# Side-chain swaps in a minibinder against Arabidopsis pyridoxal reductase

The starting design is a 93-residue minibinder that rests two helices and a strand on a loop-rich surface of chloroplastic pyridoxal reductase (PLR1) from Arabidopsis thaliana.

Target sequence: CSNNTSNITTFKPLKLPLFWPWQKVKMGPLSVSPMGFGTWAWGNQLLWGYQTSMDDQLQQAFELALENGINLFDTADSYGTGRLNGQSERLLGKFIKESQGLKGKQNEVVVATKFAAYPWRLTSGQFVNACRASLDRLQIDQLGIGQLHWSTASYAPLQELVLWDGLVQMYEKGLVRAVGVSNYGPQQLVKIHDYLKTRGVPLCSAQVQFSLLSMGKEQLEIKSICDELGIRLISYSPLGLGMLTGKYSSSKLPTGPRSLLFRQILPGLEPLLLALSEIAKKRGKTMPQVAINWCICKGTVPIPGIKSVRHVEDNLGALGWKLTNDEQLQLEYAAKESPKSMIQNIFQTR

Starting design: MKIRVEIRVESDDPEVLRYIALLIKWLVEEISKKYGVKVEVEIEERDGELRIRVEIEGDNPEALEKALEELLYRIMYLALELGAEVEIRIERE

Structure prediction before any mutation:
């Protein structure tokens, strides 16, 4: 570059932060960005189209998120298919280790992972070993949040108590800074909160499907319980697997198995999609930005997926502004008037 | 009226495949009760793959479509949560 100062400064506008440090949210002992990112797509070939040739772009997307103040990244020990089992955690660990922006500061990233409640995890020691295996794949010494991925209360309640004790041990041994759960319904959420509290372990987060497509009575009850008990709700699938993006229609479906679900549900979302589109146009935003902003306005921390640099750029645009109360009510009303919504994960309890 | 659903699930871990098979058997029974439809399921495991054939039958077309919708949705999240590859094919009669 010929000279860098006179020409380069006119081509590189100053980059303002997307959110201020006081806009971070408390999650037990942790301070997290108001949005995080999920790594579901990392290692899933058929549902999300992952190929190893995408890793450089995923790394660039991860760096873009970091540069914009995102510090929460959610993964799971079950993410990655076939011989890519565990690949989501390995990639996240690699990106953290290789990040130049994190050099000497790797502990500033809040890594949240989830430990599958497999039926062969029958002792608290086995569950603690699952955590150690995740730490090895991630190449870090301590997780930000260790999460029980789902409850076994419906079919193996005695196993569940063992897994809860495993969470207590992970915390006591310093393997995790905080503990959480995923896919817990209202009744089971109160039970684990009380169990952990008597053992001196705060339940810091609950992660469920929560979005304009998934805000029914049970999900709202979970949110209310979280607010009452000081548990931070993490919203997964804030864009409904892509249904809230405006990218798809009956004549333009996603590839792979999602197309079947989109064909069944998407036509019944017209009132909601029109309301999203109208507000997005009025605010100079995209439909994903409005849908994610709504989750933030509800006091949850959404974790949209990282699929590409472009998706992360768009999702980051959900930060730095708020829907008005009237706009939130308009979206919620349109969602209630839509004849379709998303059904809860098979693992969500009562 | 009948809807046939073929589901292929791949995983390198045979214990994960067996767990998925149990969850799908449980799921189809719950769907049968919820929507008042008759559901038959055949599950075959071979070489890192489950092949699942589900047949949903009933007199009410709306109940059949709701049962299909719930089956599709729950299988999608099951595959996501357990890190399994899934392919689904649907045939209506």
């Amino acid at each position: 570059c010929s000279n860098n100062t006179s020409n380069i400064t006119t081509f590189k506008p100053l980059k303002l932060p997307l959110f201020w440090p006081w806009q971070k949210v408390k999650m037990g002992p942790l301070s997290v960005s108001p949005m995080g990112f999920g790594t579901w797509a990392w290692g899933n070939q058929l549902l999300w189209g992952y190929q190893t040739s995408m890793d450089d772009q995923l790394q660039q997307a991860f760096e873009l998120a970091l540069e914009n103040g995102i510090n929460l990244f959610d993964t799971a020990d079950s993410y990655g298919t076939g011989r890519l089992n565990g690949q989501s955690e390995r990639l996240l660990g690699k990106f953290i280790k290789e990040s130049q922006g994190l050099k000497g500061k790797q502990n500033e990233v809040v890594v949240a992972t989830k430990f599958a409640a497999y039926p062969w995890r029958l002792t608290s020691g086995q569950f603690v070993n699952a955590c150690r295996a995740s730490l090895d794949r991630l190449q870090i010494d301590q997780l930000g949040i260790g999460q029980l991925h789902w409850s076994t209360a419906s079919y193996a309640p005695l196993q569940e108590l063992v897994l809860w004790d495993g969470l207590v041990q992970m915390y006591e041994k310093g393997l995790v800074r905080a503990v959480g759960v995923s896919n817990y319904g209202p009744q089971q959420l109160v039970k684990i909160h009380d169990y952990l509290k008597t053992r001196g372990v705060p339940l810091c987060s609950a992660q469920v499907q929560f979005s304009l497509l998934s805000m029914g009575k049970e999900q709202l009850e979970i949110k209310s319980i979280c607010d009452e008990l000081g548990i931070r709700l993490i919203s997964y699938s804030p864009l409904g697997l892509g249904m809230l993006t405006g990218k798809y229609s009956s004549s333009k479906l996603p590839t792979g198995p999602r197309s079947l679900l989109f064909r069944q549900i998407l036509p019944g979302l017209e009132p909601l999609l029109l309301a999203l589109s109208e507000i997005a146009k009025k605010r100079g935003k995209t439909m994903p930005q409005v849908a994610i902003n709504w989750c933030i306005c509800k006091g949850t921390v959404p974790i949209p997926g990282i699929k590409s640099v472009r998706h992360v750029e768009d999702n980051l645009g959900a930060l730095g502004w708020k829907l008005t109360n009237d706009e939130q009510l308009q979206l919620e009303y349109a969602a209630k008037e839509s004849p379709k919504s998303m059904i809860q994960n098979i693992f969500q309890t009562r | 009226m009948k809807i046939r659903v073929e589901i292929r699930v791949e995983s390198d871990d045979p214990e994960v495949l067996r767990y998925i098979a149990l969850l799908i058997k449980w799921l189809v029974e719950e769907i049968s009760k919820k929507y008042g439809v008759k559901v038959e399921v055949e599950i075959e495991e071979r070489d890192g793959e489950l092949r699942i054939r589900v047949e949903i039958e009933g007199d009410n077309p709306e109940a059949l479509e709701k049962a299909l919708e719930e089956l599709l949705y729950r299988i999608m999240y099951l595959a996501l949560e357990l890190g399994a590859e899934v392919e689904i094919r649907i045939e209506r009669e």

Binder helix 2 forms the center of the interface, where its Tyr77 hydrogen-bonds to target Gln209 and Ser237, and its Glu81 to target His149, Asn183 and Asn345. Helix 1 covers an aromatic patch including target Tyr118, Trp120 and Trp150, while strand 4 reaches target Leu46, Thr81 and Leu260.

All structures, gains, losses and ties described here are computed, not measured. Each variant is built on and compared with the current lead, initially the starting design.

## 1. Y73F + I88F

Predicted affinity is about the same with Y73F + I88F. In helix 2, binder residue 73 loses its hydroxyl and its hydrogen bonds to target Gln209 and the Ile343 backbone, but the ring stays against target Leu261 and Met342. In strand 4, the larger Phe88 reaches target Pro257 as well as Leu260. Neither swap is kept.

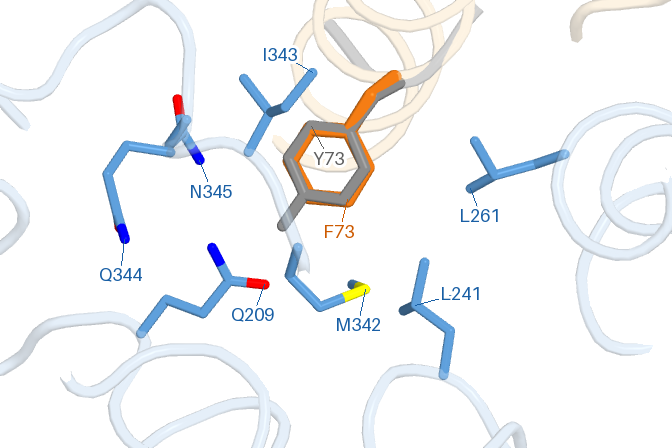
Y73F near target Gln209, Leu261 and Ile343, with the old side chain gray, the new one orange and target residues blue. In every panel, a dashed line is a polar contact in that particular model; the text follows the consensus of the predictions, so the two can differ.

## 2. L23I + Y73F

L23I + Y73F is computed to be probably unfavorable. Binder residue 23 touches target Phe347 before and after, and Phe73 again gives up the tyrosine's hydrogen bonds. Elsewhere, binder Tyr19 stops packing against target Trp150. Isoleucine branches close to the backbone and may suit helix 1 less well than leucine. The starting design remains the current lead.

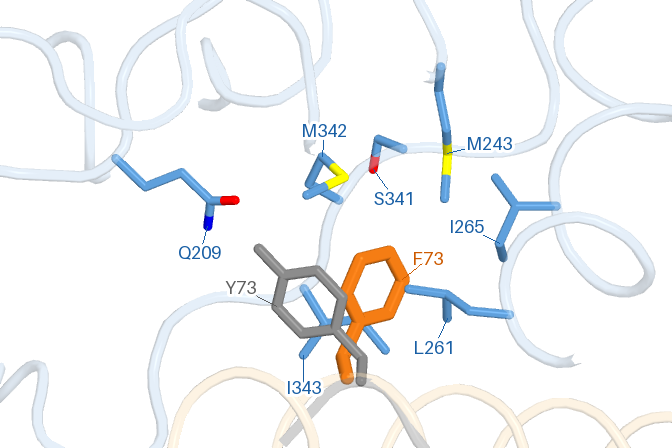
Y73F among target Gln209, Leu261, Ile265 and Met342.

## 3. E15R + Y73F

With E15R + Y73F, the modelled interface improves. Binder residue 15, in helix 1, lies against target Trp120 in both forms, but arginine offers a positive charge that may suit the electron-rich indole better than a carboxylate does. Binder Phe73 sits among nonpolar target Leu261, Ile265, Met342 and Ile343. The earlier pairings of Y73F brought no gain, which hints at a role for Arg15 without isolating it. Both swaps enter the current lead.

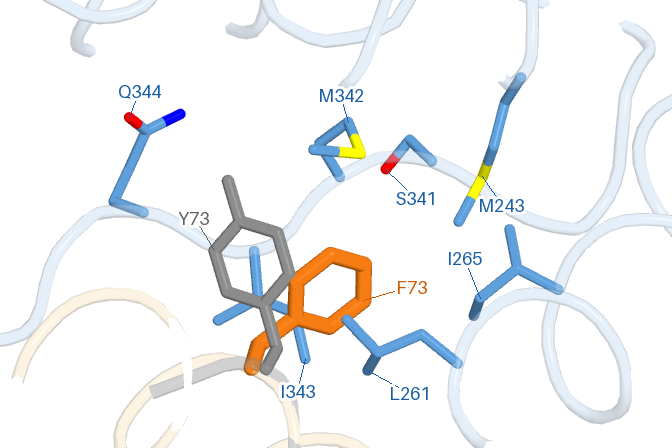
Y73F beside target Leu261, Ile265, Met342 and Ile343.

## 4. Y77F + G83K + R92Q

Y77F + G83K + R92Q is expected to hurt. Without its hydroxyl, binder residue 77 no longer hydrogen-bonds to target Gln209 and Ser237, and it also leaves Tyr236. In strand 4, Gln92 drops the arginine's hydrogen bond to target Gln264. The binder's new loop lysine meets target Thr81 and bonds to Asn85, but the lost polar contacts may outweigh that. The variant is set aside.

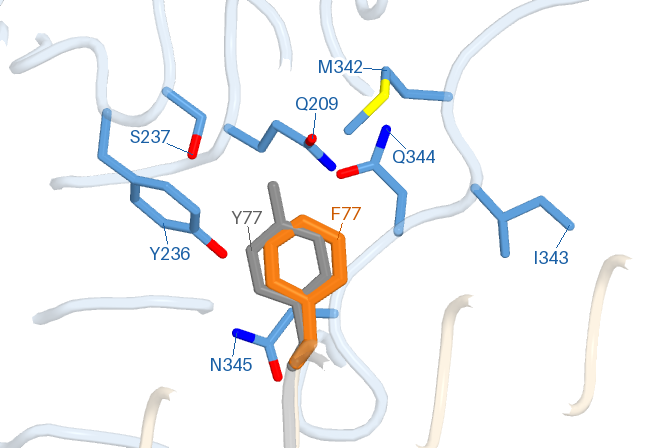
Y77F near target Gln209, Tyr236 and Ser237.

## 5. R15E + L82F

Predicted affinity is far lower for R15E + L82F. The binder cannot be placed reliably, so there are no new contacts to interpret. In the current lead, Arg15 touches target Trp120, and Leu82, at the end of helix 2, fits against target Tyr118 and Trp150. Glu15 was tolerated earlier, so crowding by the larger Phe82 is a plausible contributor, though the effects are not separated. Both swaps are discarded.

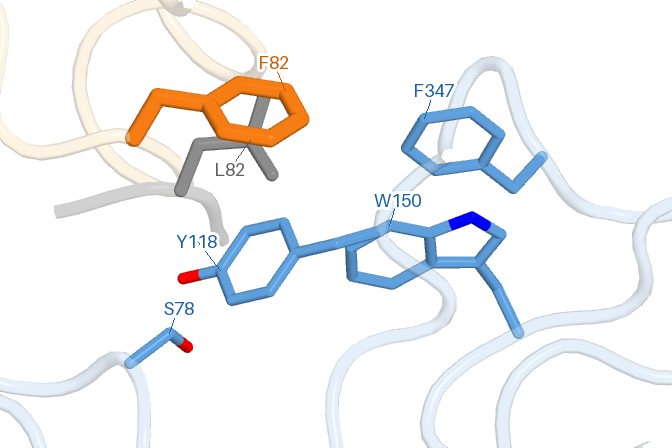
L82F with target Ser78, Tyr118, Trp150 and Phe347.

## 6. L27M + M76L + E85D

L27M + M76L + E85D is predicted to be slightly helpful. In helix 1, Met27 keeps the contact with target Ile346. Binder Leu76 stays on target Pro257 and Leu261 but no longer reaches Leu47. In strand 4, the shorter Asp85 retains hydrogen bonds to target Thr81 and the Leu46 backbone while losing the one to Gln45. Binder Trp26 newly touches target Ser154, but the contacts do not clearly explain the gain. This variant becomes the current lead.

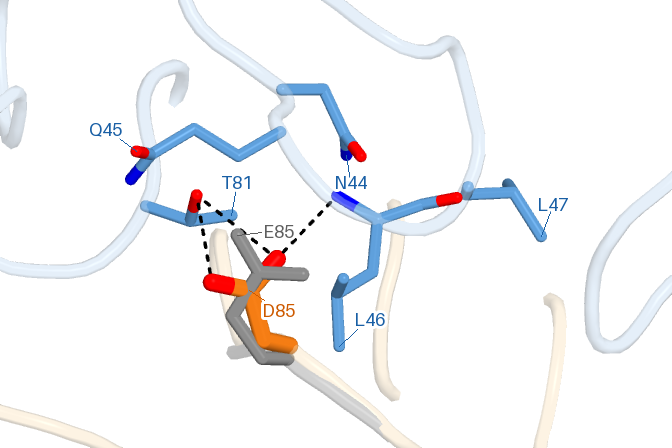
E85D alongside target Gln45, Leu46 and Thr81.

## 7. W26R + V28L + E70M + L80I

The combination W26R + V28L + E70M + L80I is computed to be neutral. In helix 1, Arg26 trades target Ser154 and Ile346 for Tyr155, and residue 28 makes no lasting target contact in either form. In helix 2, Met70 lies on target Ile343 as the glutamate did, while Ile80 keeps target Trp40 and Leu47 but loses Trp48. The current lead is unchanged.

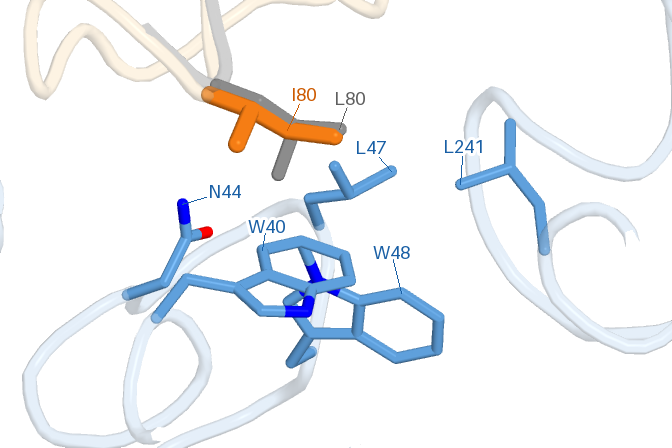
L80I next to target Trp40, Leu47 and Trp48.

## 8. Y19F + S32A + L80I

Y19F + S32A + L80I leaves predicted affinity roughly where it was. In helix 1, Phe19 cannot form the tyrosine's hydrogen bonds to target Trp150 and Tyr155, yet it packs against both, suggesting that the ring matters more than the hydroxyl. Binder residue 32 stays off the interface, and Ile80 again loses target Trp48. None of these swaps is adopted here.

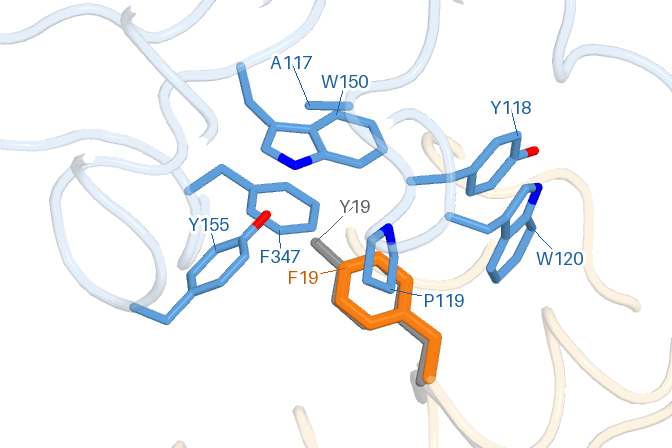
Y19F amid target Tyr118, Pro119, Trp150 and Tyr155.

## 9. R15N + E65Y

Under R15N + E65Y, the modelled interface deteriorates. Binder Asn15 still touches target Trp120 but lacks arginine's length and charge. In helix 2, Tyr65 forfeits the glutamate's hydrogen bond to target Gln264 and finds no stable partner. Either change could account for the decline, and the current lead keeps Arg15 and Glu65.

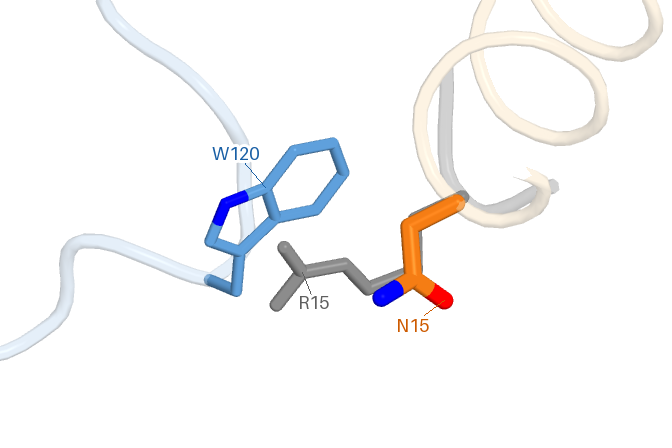
R15N beside target Trp120.

## 10. W26R + L80I

W26R + L80I is predicted to be harmless but brings no gain. Binder Arg26 again shifts to target Tyr155, and Ile80 gives up target Trp48. Binder Tyr77 also loses touch with target Trp40, as in the earlier variants carrying Ile80. These contacts may be dispensable, or offset by new ones such as a hydrogen bond from binder Asp85 to target Gln45. The pair is not retained.

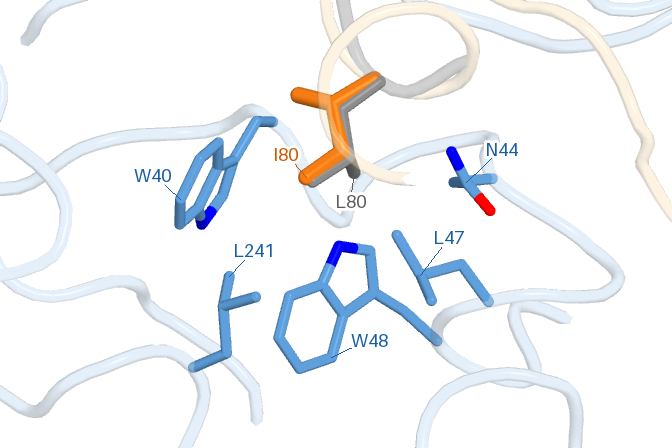
L80I near target Trp40, Asn44, Leu47 and Trp48.

## 11. V16L + L80I

V16L + L80I is expected neither to help nor to hurt. In helix 1, Leu16 holds on to target Trp120 but leaves Tyr118, and binder Ile80 now touches only target Leu47. Binder Asp12 also parts from target Gly82 and Arg83. The thinner contacts do not explain the even result, and the current lead stands.

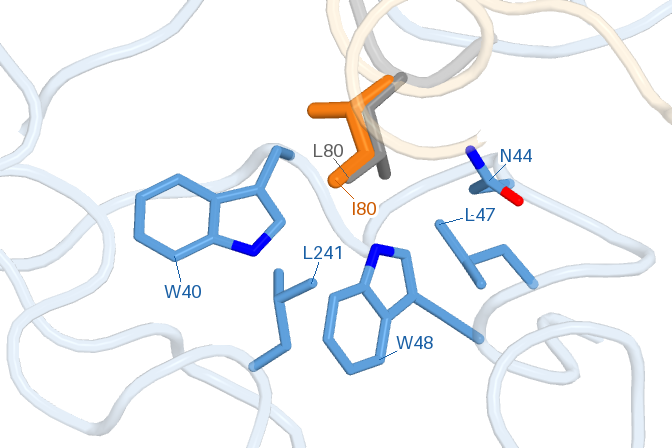
L80I with target Trp40, Leu47, Trp48 and Leu241.

## 12. V9I + Y19F + E70M + L80I

Predicted affinity is slightly higher with V9I + Y19F + E70M + L80I. Binder Phe19 sheds the tyrosine's hydrogen bonds and its contact with target Tyr118, settling against target Pro119, Trp150, Tyr155 and Phe347. Binder Met70 gives target Ile343 a nonpolar neighbor, and Ile80 retains only target Leu47. Ile9, in strand 1, does not engage the target, so any effect presumably comes through the binder's fold. The other three swaps all appeared in neutral variants, and no single swap can take the credit. All four pass into the current lead.

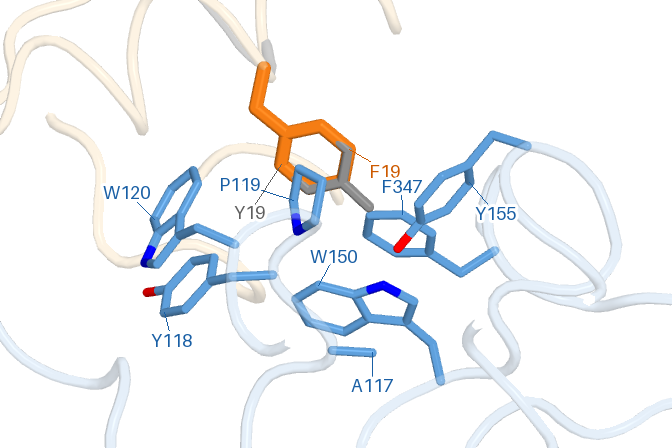
Y19F among target Pro119, Trp150, Tyr155 and Phe347.

## 13. R74M

On its own, R74M is computed to make little difference. Either side chain at this helix 2 position rests on target Ile346. The arginine's hydrogen bonds to the backbone of target Gln344 and Asn345 had already disappeared in variant 6, so methionine probably replaces only the packing of its aliphatic stem. The current lead keeps Arg74.

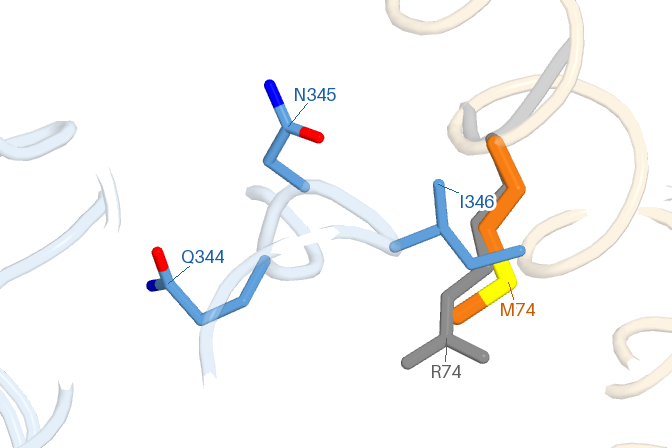
R74M next to target Gln344, Asn345 and Ile346.

## 14. I88E

The modelled interface is about as good with I88E as without it. In strand 4, Ile88 leans on target Leu260, whereas the glutamate only grazes Pro257 and Leu260. Tolerance of a charge here, and of phenylalanine in variant 1, suggests a peripheral position that contributes little. The swap is not kept.

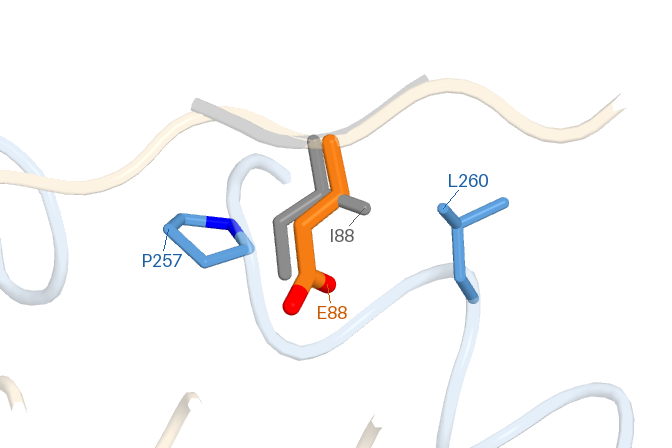
I88E near target Pro257 and Leu260.

## The final design

The best design is variant 12, which differs from the start by V9I + E15R + Y19F + L27M + E70M + Y73F + M76L + L80I + E85D. Its predicted affinity is far higher than that of the starting design, and its interface is modelled with confidence.

Final sequence: MKIRVEIRIESDDPRVLRFIALLIKWMVEEISKKYGVKVEVEIEERDGELRIRVEIEGDNPEALEKALEMLLFRILYLAIELGADVEIRIERE

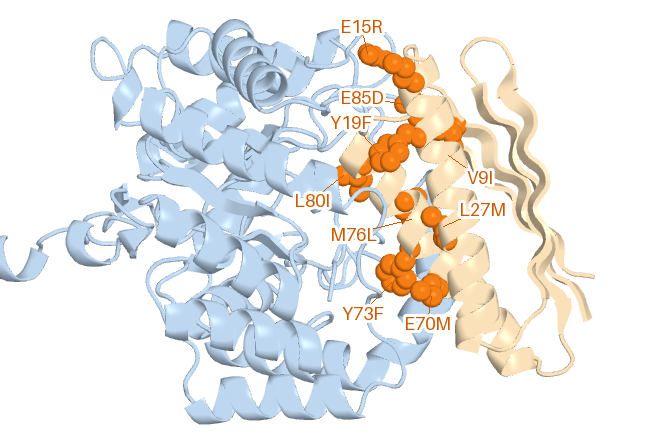
The whole final complex, with the target pale blue, the binder pale orange and side chains that differ from the start as orange spheres.

## What this target wants from a binder

The predictions favor a central helix with polar anchors and nonpolar flanks. Binder Tyr77 hydrogen-bonds to target Gln209 and Ser237, and Glu81, which was never varied, to target His149, Asn183 and Asn345. Binder Met70, Phe73 and Leu76 cover the hydrophobic surface around target Pro257, Leu261 and Ile343.

On helix 1, the favored designs place arginine at position 15 against target Trp120 and an aromatic ring at 19 against target Trp150. The hydroxyls at binder positions 19 and 73 appear dispensable. Either acidic side chain at binder position 85 can bond to target Thr81 and the Leu46 backbone, while binder positions 26, 74, 80 and 88 accept the alternatives tried.

The cautions come from combined swaps and are therefore inferences. The predictions argue against enlarging binder Leu82, removing the Tyr77 hydroxyl, replacing Arg15, or giving up the hydrogen bonds from binder Glu65 and Arg92 to target Gln264.